# Minibinder variants against a transposase IS200-like domain-containing protein

The target is a transposase IS200-like domain-containing protein from Cyanobacteriota.

Target sequence: MPRKPRQLLPQYSDHVTCRCNNREFRLTRLQCRQVFLFALKKALDKFGFKLYALCIMSNHIHYLLEPSIREDLPKIMHWLNWYTAMCFNQMLNRTGHFWEKRYHSTGFENTDKKRALNTLRYIHANPKAANMQSGFFYDFSNYGTYDRLTDDGLTKWHPAFLSLGKTLDECAKNYRKFCHKYKPRPKPEKRSRWGSRFLPKVKKKKKNKVSPGQMRLPWADWEPPSNLVAEVARQFVLANCYDPEAAMKFFDDQ

Starting binder sequence: MKFFSKIWKEVAEKLKGKSPEEQIDILIDKRYEVYNSKEYSEEEKKRIMFEADILMALLLIKIE

Computed backbone of the complex, before any changes:
Amino acid sequence: MPRKPRQLLPQYSDHVTCRCNNREFRLTRLQCRQVFLFALKKALDKFGFKLYALCIMSNHIHYLLEPSIREDLPKIMHWLNWYTAMCFNQMLNRTGHFWEKRYHSTGFENTDKKRALNTLRYIHANPKAANMQSGFFYDFSNYGTYDRLTDDGLTKWHPAFLSLGKTLDECAKNYRKFCHKYKPRPKPEKRSRWGSRFLPKVKKKKKNKVSPGQMRLPWADWEPPSNLVAEVARQFVLANCYDPEAAMKFFDDQ
Amino acid sequence: MKFFSKIWKEVAEKLKGKSPEEQIDILIDKRYEVYNSKEYSEEEKKRIMFEADILMALLLIKIE
Repeated sequence: MPRKPRQLLPQYSDHVTCRCNNREFRLTRLQCRQVFLFALKKALDKFGFKLYALCIMSNHIHYLLEPSIREDLPKIMHWLNWYTAMCFNQMLNRTGHFWEKRYHSTGFENTDKKRALNTLRYIHANPKAANMQSGFFYDFSNYGTYDRLTDDGLTKWHPAFLSLGKTLDECAKNYRKFCHKYKPRPKPEKRSRWGSRFLPKVKKKKKNKVSPGQMRLPWADWEPPSNLVAEVARQFVLANCYDPEAAMKFFDDQ
Repeated sequence: MKFFSKIWKEVAEKLKGKSPEEQIDILIDKRYEVYNSKEYSEEEKKRIMFEADILMALLLIKIE
């Protein structure tokens, strides 16, 4: 009896950062963040990638994700950024590029446990490092799914997290301890606190009514407007296409 | 506009017989190719990508 064949390909995680163009704080509105989570769900369903970590800041987004095929990452991000930029520009009555030209990504193998845990904590610590929260719970990150072991319909737990214990409760406990050891990097040779005063500030949410670990999914109590994407697309065409009937004929000539 | 005519004619042939969702997938792939291309000036990239955005928006109207 032959041994079963083994095709073990390295599984990679990519830490991705996307920033709003021109340092704008366009992601502060609740509706924009809800539309983003809706678009992210559509992207997950469309491409089949795994989402390990997410943090939505007012002017940038951090992901830790694993494409089914690593070479698909640029395609996934291009789709997601196109979809969300169209929606957000219309919702905010703006034109031009919503996102910076290029996202930033850094990849690592899922078996690099130290790198994975540090990246997970870094992403989840973003609101804390920005003085928006005193802890790691934040309405628009998935830290709560790791701490409380909840299902938000978006998150898969990273293999490095799952390796922290023999049970999920142990994994959550050990991750919480790991996060509580978080120490902001020293910045004596970087920008001082003086230099940081010139960066745009994010409005602090000191009293969140719902934490990510206790939050209902963004769509559980909120229904997107019927035909939201179609209405946004129609307004985009009206604003930007001088002859939409001529453009529609492009498809009719098939 | 010779370059754009050639690009869109070639793309149009690939769209034949496809669903609107499949057509968006083809247009996004072309948009991505242009975004990364070294054969176009920044002005040309901006125009081609904008035209792709209009076409995809029209398809999104049809889907919804």

All structures and binding outcomes are computed predictions of the interface and its quality, without experimental support.

## K46->E

Binder K46, in helix 3, makes no stable contact with the target. Following K46->E, the complex shows improved predicted binding, and this design becomes the parent sequence. E46 forms a salt bridge with target K101, so the gain probably comes from placing a complementary charge near that lysine.

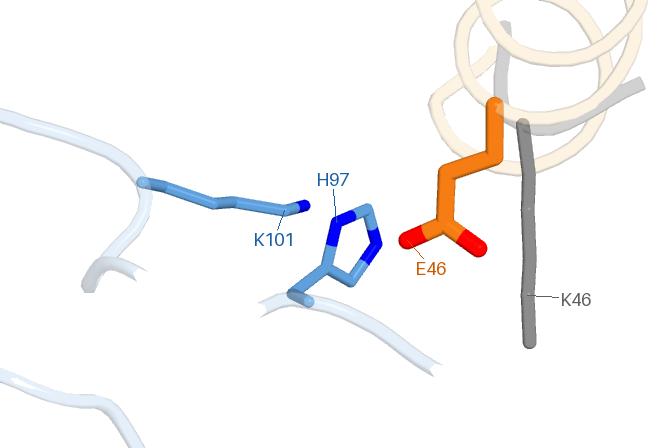
K46->E near target H97 and K101, with the old side chain in gray, the new one in orange and target residues in blue. These views use one predicted model apiece and draw its polar contacts as dashes; the description keeps to bonds found in a majority of the models.

## L59->A

Binder L59, in helix 3, rests against target F251. The sequence containing L59->A is predicted to bind more loosely and is dropped. No reliable bound arrangement emerges, but alanine is probably too short to cover the aromatic ring.

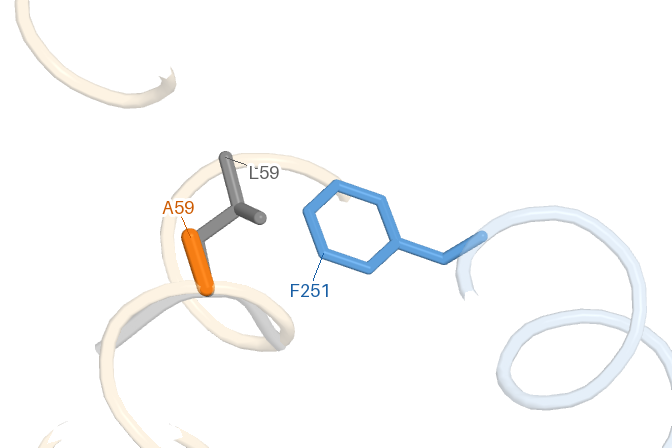
L59->A beside target F251.

## A12->V/L58->M

Binder A12 in helix 1 touches target F250, while L58 in helix 3 lies against target V237, A247, M248 and F251. The A12->V/L58->M design is modelled as about as tight a binder as the parent sequence, which stays in place. V12 adds target Q254, M58 keeps the leucine's partners, and binder F3 reaches target C241. These conservative mutations appear to preserve the nonpolar packing.

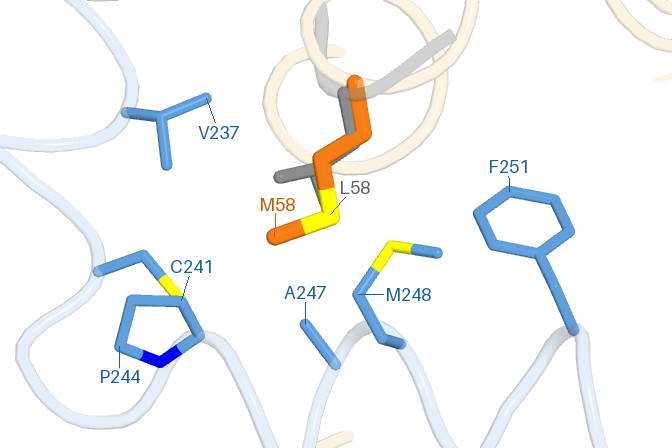
L58->M among target V237, A247, M248 and F251.

## R31->E

Binder R31, in helix 2, lies against target H78 and hydrogen bonds to it. Following R31->E, predicted binding is impaired, and the mutation is discarded. The binder's placement becomes uncertain. The shorter, acidic glutamate probably cannot reproduce arginine's reach and hydrogen bond donation.

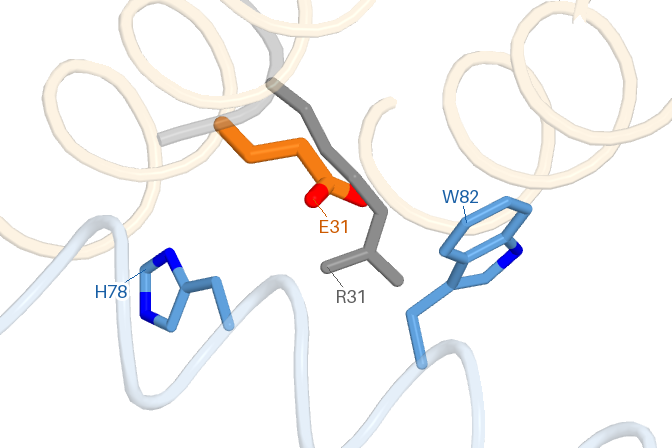
R31->E beside target H78 and W82.

## L58->K

This mutation puts a charge where binder L58 meets the nonpolar target residues V237, A247, M248 and F251. The sequence containing L58->K binds with roughly unchanged predicted tightness and is not retained. K58 has no lasting partner, and the binder shifts: its W8, A12 and L15 leave target F250, while its F50, A57 and L60 meet target L217, W219 and W222, respectively. The new packing may offset the losses, so the result does not show that lysine suits the original patch.

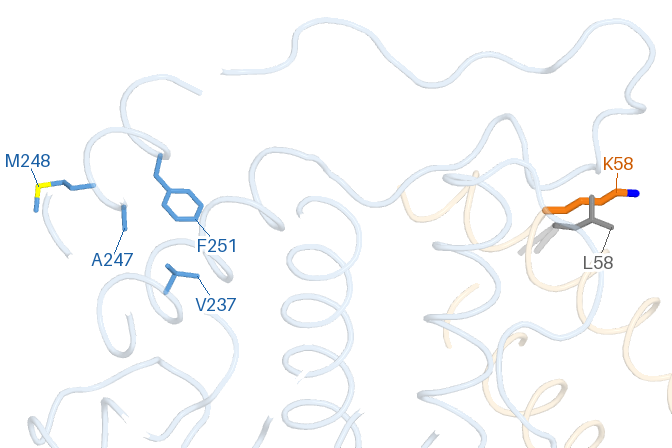
L58->K with target V237, A247, M248 and F251.

## K16->N

Binder K16, in the loop after helix 1, touches target Q254. With K16->N, the binder is expected to be about as tight as the parent sequence, which is kept. N16 also touches Q254, suggesting that this contact does not need a positive charge.

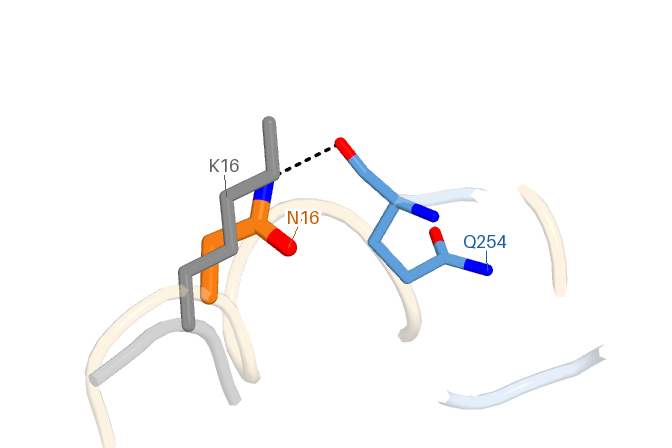
K16->N beside target Q254.

## A57->L

Binder A57, in helix 3, sits against target A233 and F236. Following A57->L, the complex shows severely impaired predicted binding, and alanine stays. The design has no dependable bound structure. Leucine's branched side chain may be difficult to fit between the binder and target helices.

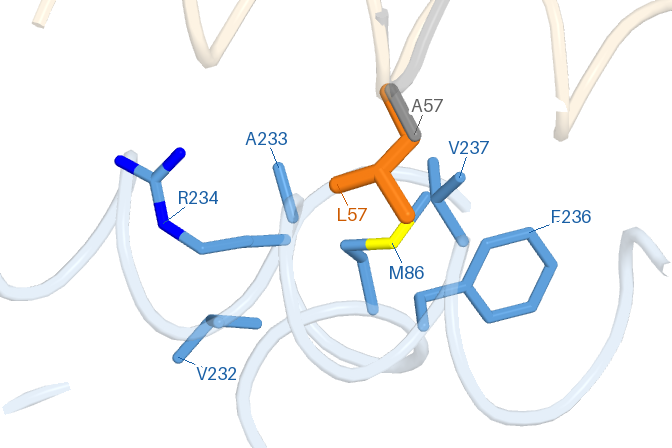
A57->L, laid onto the parent sequence's pose, near target M86, A233 and F236.

## I28->F

Binder I28, in helix 2, contacts target H78, W79 and W82. The sequence containing I28->F is predicted to bind more tightly and becomes the parent sequence. F28 keeps those partners and adds target K75, whose backbone also gains a hydrogen bond from binder Y32, although binder L60 loses target W82. The larger ring probably fills this aromatic surface more completely.

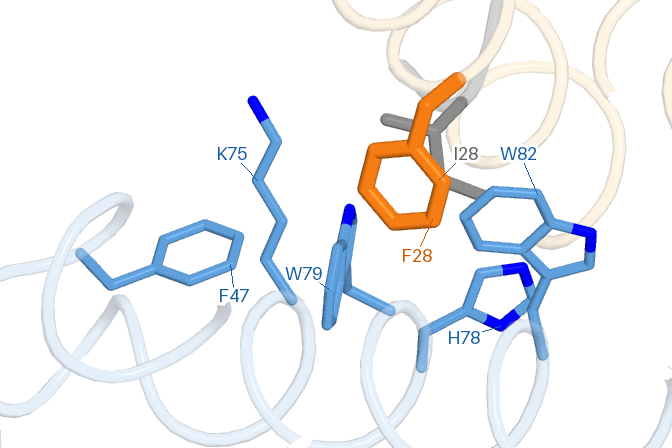
I28->F among target K75, H78, W79 and W82.

## M1->W

M1, at the binder's N terminus, touches target Y242. The M1->W design is about as tight a binder as the parent sequence in the prediction and is not carried forward. W1 lies on target F250 instead, and binder I61 gains target V237. The terminus seems to trade one aromatic partner for another without net benefit.

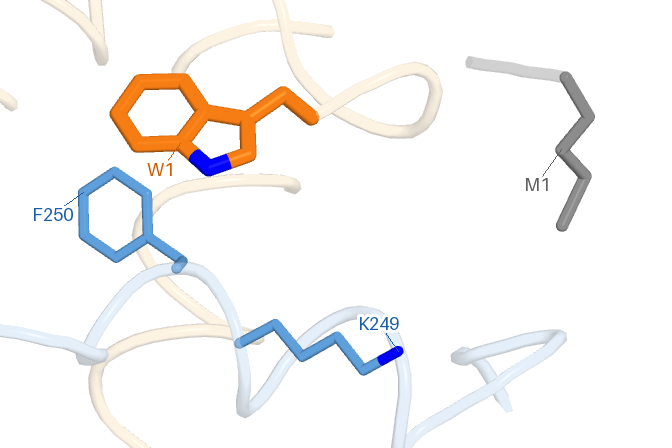
M1->W near target K249 and F250, with the old binder laid onto the new pose.

## D53->I

Binder D53, in helix 3, hydrogen bonds to target W82 and lies against F236. Following D53->I, predicted binding is greatly impaired, so aspartate is kept. I53 touches both aromatic residues but cannot make the hydrogen bond. Binder L27 also loses target F251, R31 loses target W82, and E42 loses its salt bridge to target K101. The bond from D53 may therefore help align the wider interface.

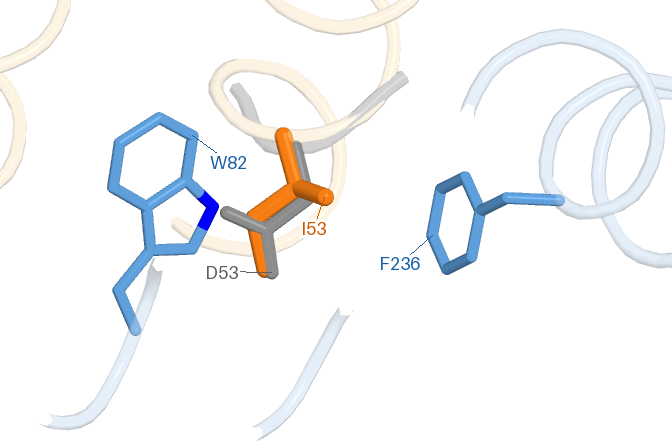
D53->I with target W82 and F236.

## Y35->F/F50->I

Binder Y35 in helix 2 contacts target H78, and F50 in helix 3 contacts target F236 and N240. The sequence containing Y35->F/F50->I binds with essentially unchanged computed tightness, and neither mutation is kept. F35 still meets H78, whereas I50 only grazes F236. Binder I54 gains target N240, but Y32 loses its bond to target K75 and A57 loses target F236. The tyrosine hydroxyl and the ring at position 50 appear dispensable, at least in combination.

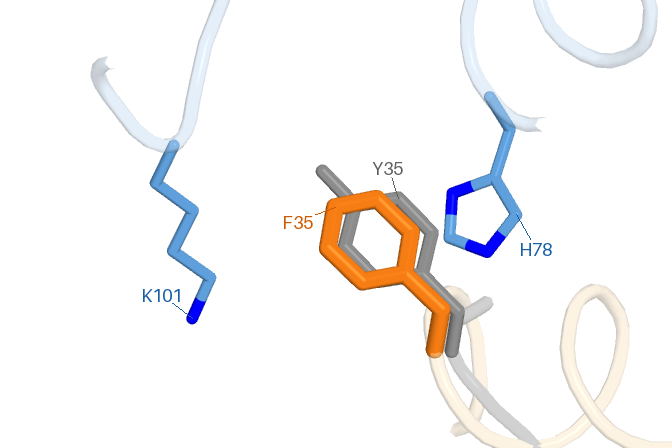
Y35->F near target H78 and K101.

## L60->Y

Binder L60, late in helix 3, touches target M86, V229 and A233. With L60->Y, the design is a tighter predicted binder than the parent sequence and replaces it. Y60 retains only V229, while binder I61 gains target V237 and A57 loses target F236. These contacts do not readily explain the improvement.

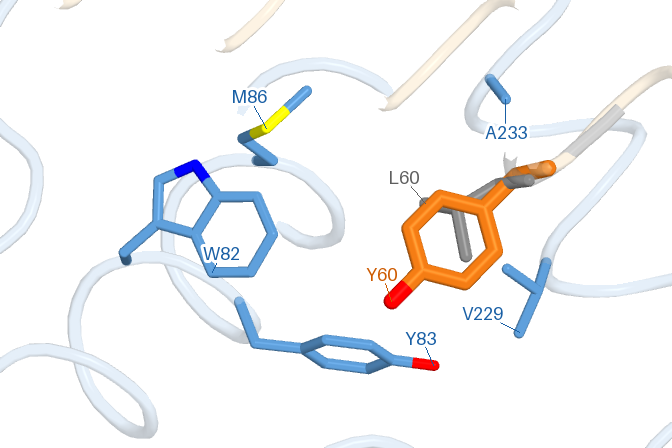
L60->Y with target W82, M86, V229 and A233.

## Y35->E/I54->Y

Binder Y35 rests on target H78, and I54 in helix 3 rests on target C241. Following Y35->E/I54->Y, modelled binding is strongly impaired, and both mutations are dropped. The binder cannot be placed reliably. Loss of the ring at position 35, crowding at position 54, or both could be responsible.

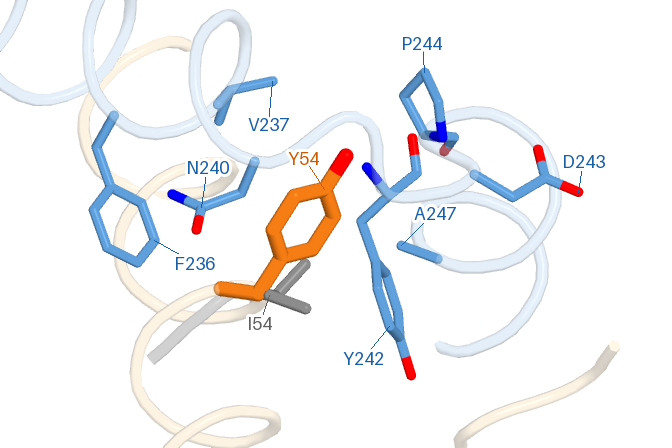
I54->Y near target F236, V237, N240 and Y242.

## Y32->S

Binder Y32, in helix 2, covers target P74, K75 and H78 and hydrogen bonds to the K75 backbone. The sequence containing Y32->S is predicted to bind far more loosely and is discarded. S32 hardly reaches these residues, binder F28 and R31 lose target W82, and R31 loses its bond to H78. Gains elsewhere, including links from binder Y35 and E46 to target K101, do not compensate. The ring probably both covers the target and steadies neighboring contacts.

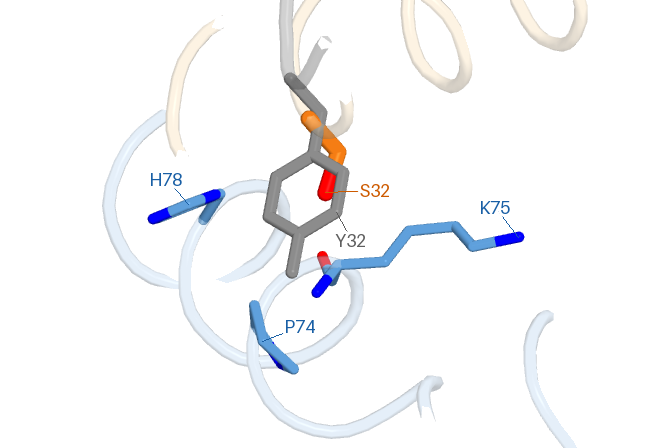
Y32->S beside target P74, K75 and H78.

## Y32->F/A57->M

In the parent sequence, Y32 spans target P74, K75 and H78, while A57 touches only target A233. The Y32->F/A57->M design is a tighter binder in the prediction, and both mutations are carried forward. F32 preserves the ring's packing without the backbone hydrogen bond, and M57 reaches target W82, M86, A233 and F236. Flexible, unbranched methionine may fit where leucine does not, although the gain cannot be assigned to either mutation alone.

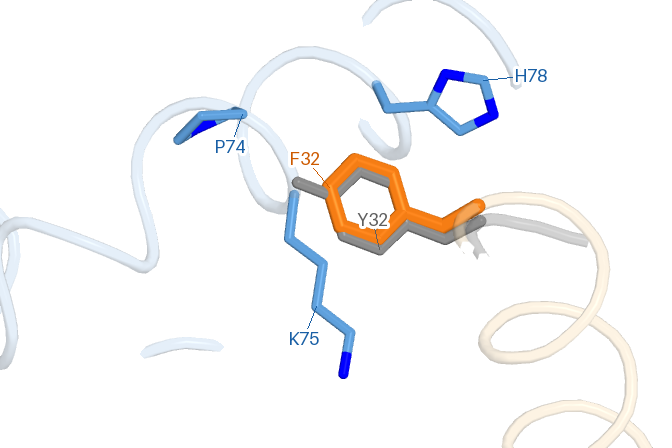
Y32->F beside target P74, K75 and H78.

## M57->D

Binder M57 lies among target W82, M86, A233 and F236. Following M57->D, the complex shows sharply impaired predicted binding, and methionine is retained. No well-defined complex results. Aspartate probably gives up the nonpolar packing and adds the cost of burying a charge.

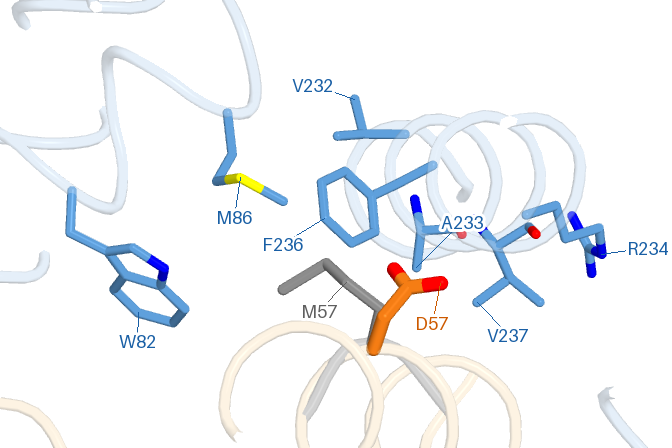
M57->D, laid onto the parent sequence's pose, among target W82, M86, A233 and F236.

## F32->E

Binder F32 lies across target P74, K75 and H78. The sequence containing F32->E is expected to bind much more loosely and is not kept. E32 contacts and hydrogen bonds to H78 but leaves P74 and K75. Binder F28 also loses K75 and R31 loses its bond to H78, while M1 gains target A247. As with serine, a polar side chain seems a poor substitute for the ring.

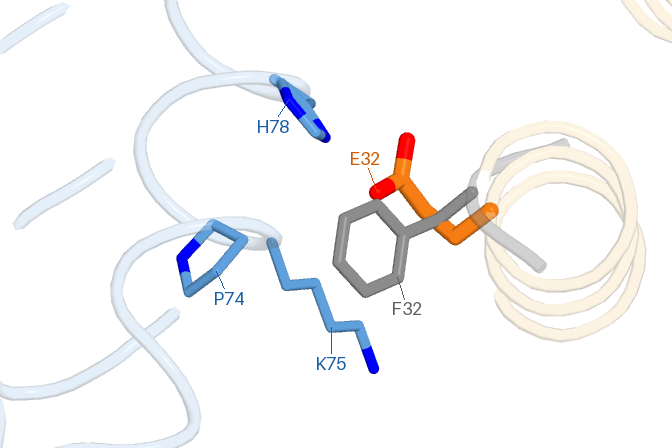
F32->E beside target P74, K75 and H78.

## I28->F/Y32->F/K46->E/A57->M/L60->Y

The best design overall combines these mutations, and its predicted binding is far better than that of the starting sequence.

Final binder sequence: MKFFSKIWKEVAEKLKGKSPEEQIDILFDKRFEVYNSKEYSEEEKERIMFEADILMMLLYIKIE

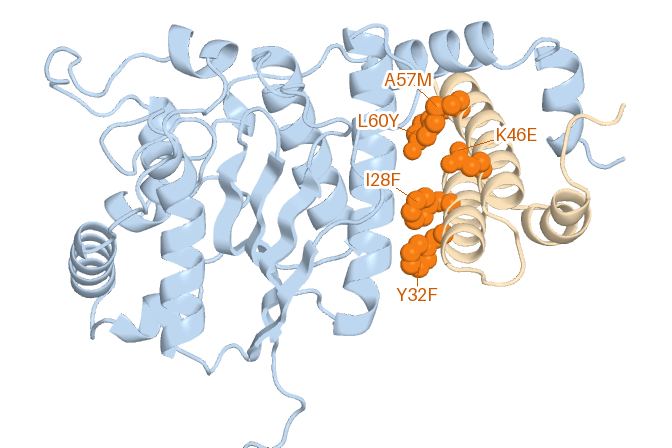
The whole final complex, with the target in pale blue, the binder in pale orange and side chains that differ from the start as orange spheres.

The predictions favor a largely nonpolar interface carried by binder helices 2 and 3. Helix 2 does best with aromatic rings at positions 28 and 32, against the target helix running from P74 to W82. In helix 3, the favored design has methionine at 57 between target W82, M86, A233 and F236, leucine at 59 on target F251, and tyrosine at 60 beside target V229.

The preferred polar residues on the binder are R31, bonded to target H78, and D53, bonded to target W82. Glutamate is favored over lysine at binder position 46, near target K101, although its salt bridge is absent from the final model. Binder positions 1, 12, 16, 50 and 58 accept the tested mutations without clear gain.

The predictions argue against serine or glutamate at binder position 32, charge reversal at 31, isoleucine at 53, leucine or aspartate at 57, shortening L59, and pairing glutamate at 35 with tyrosine at 54.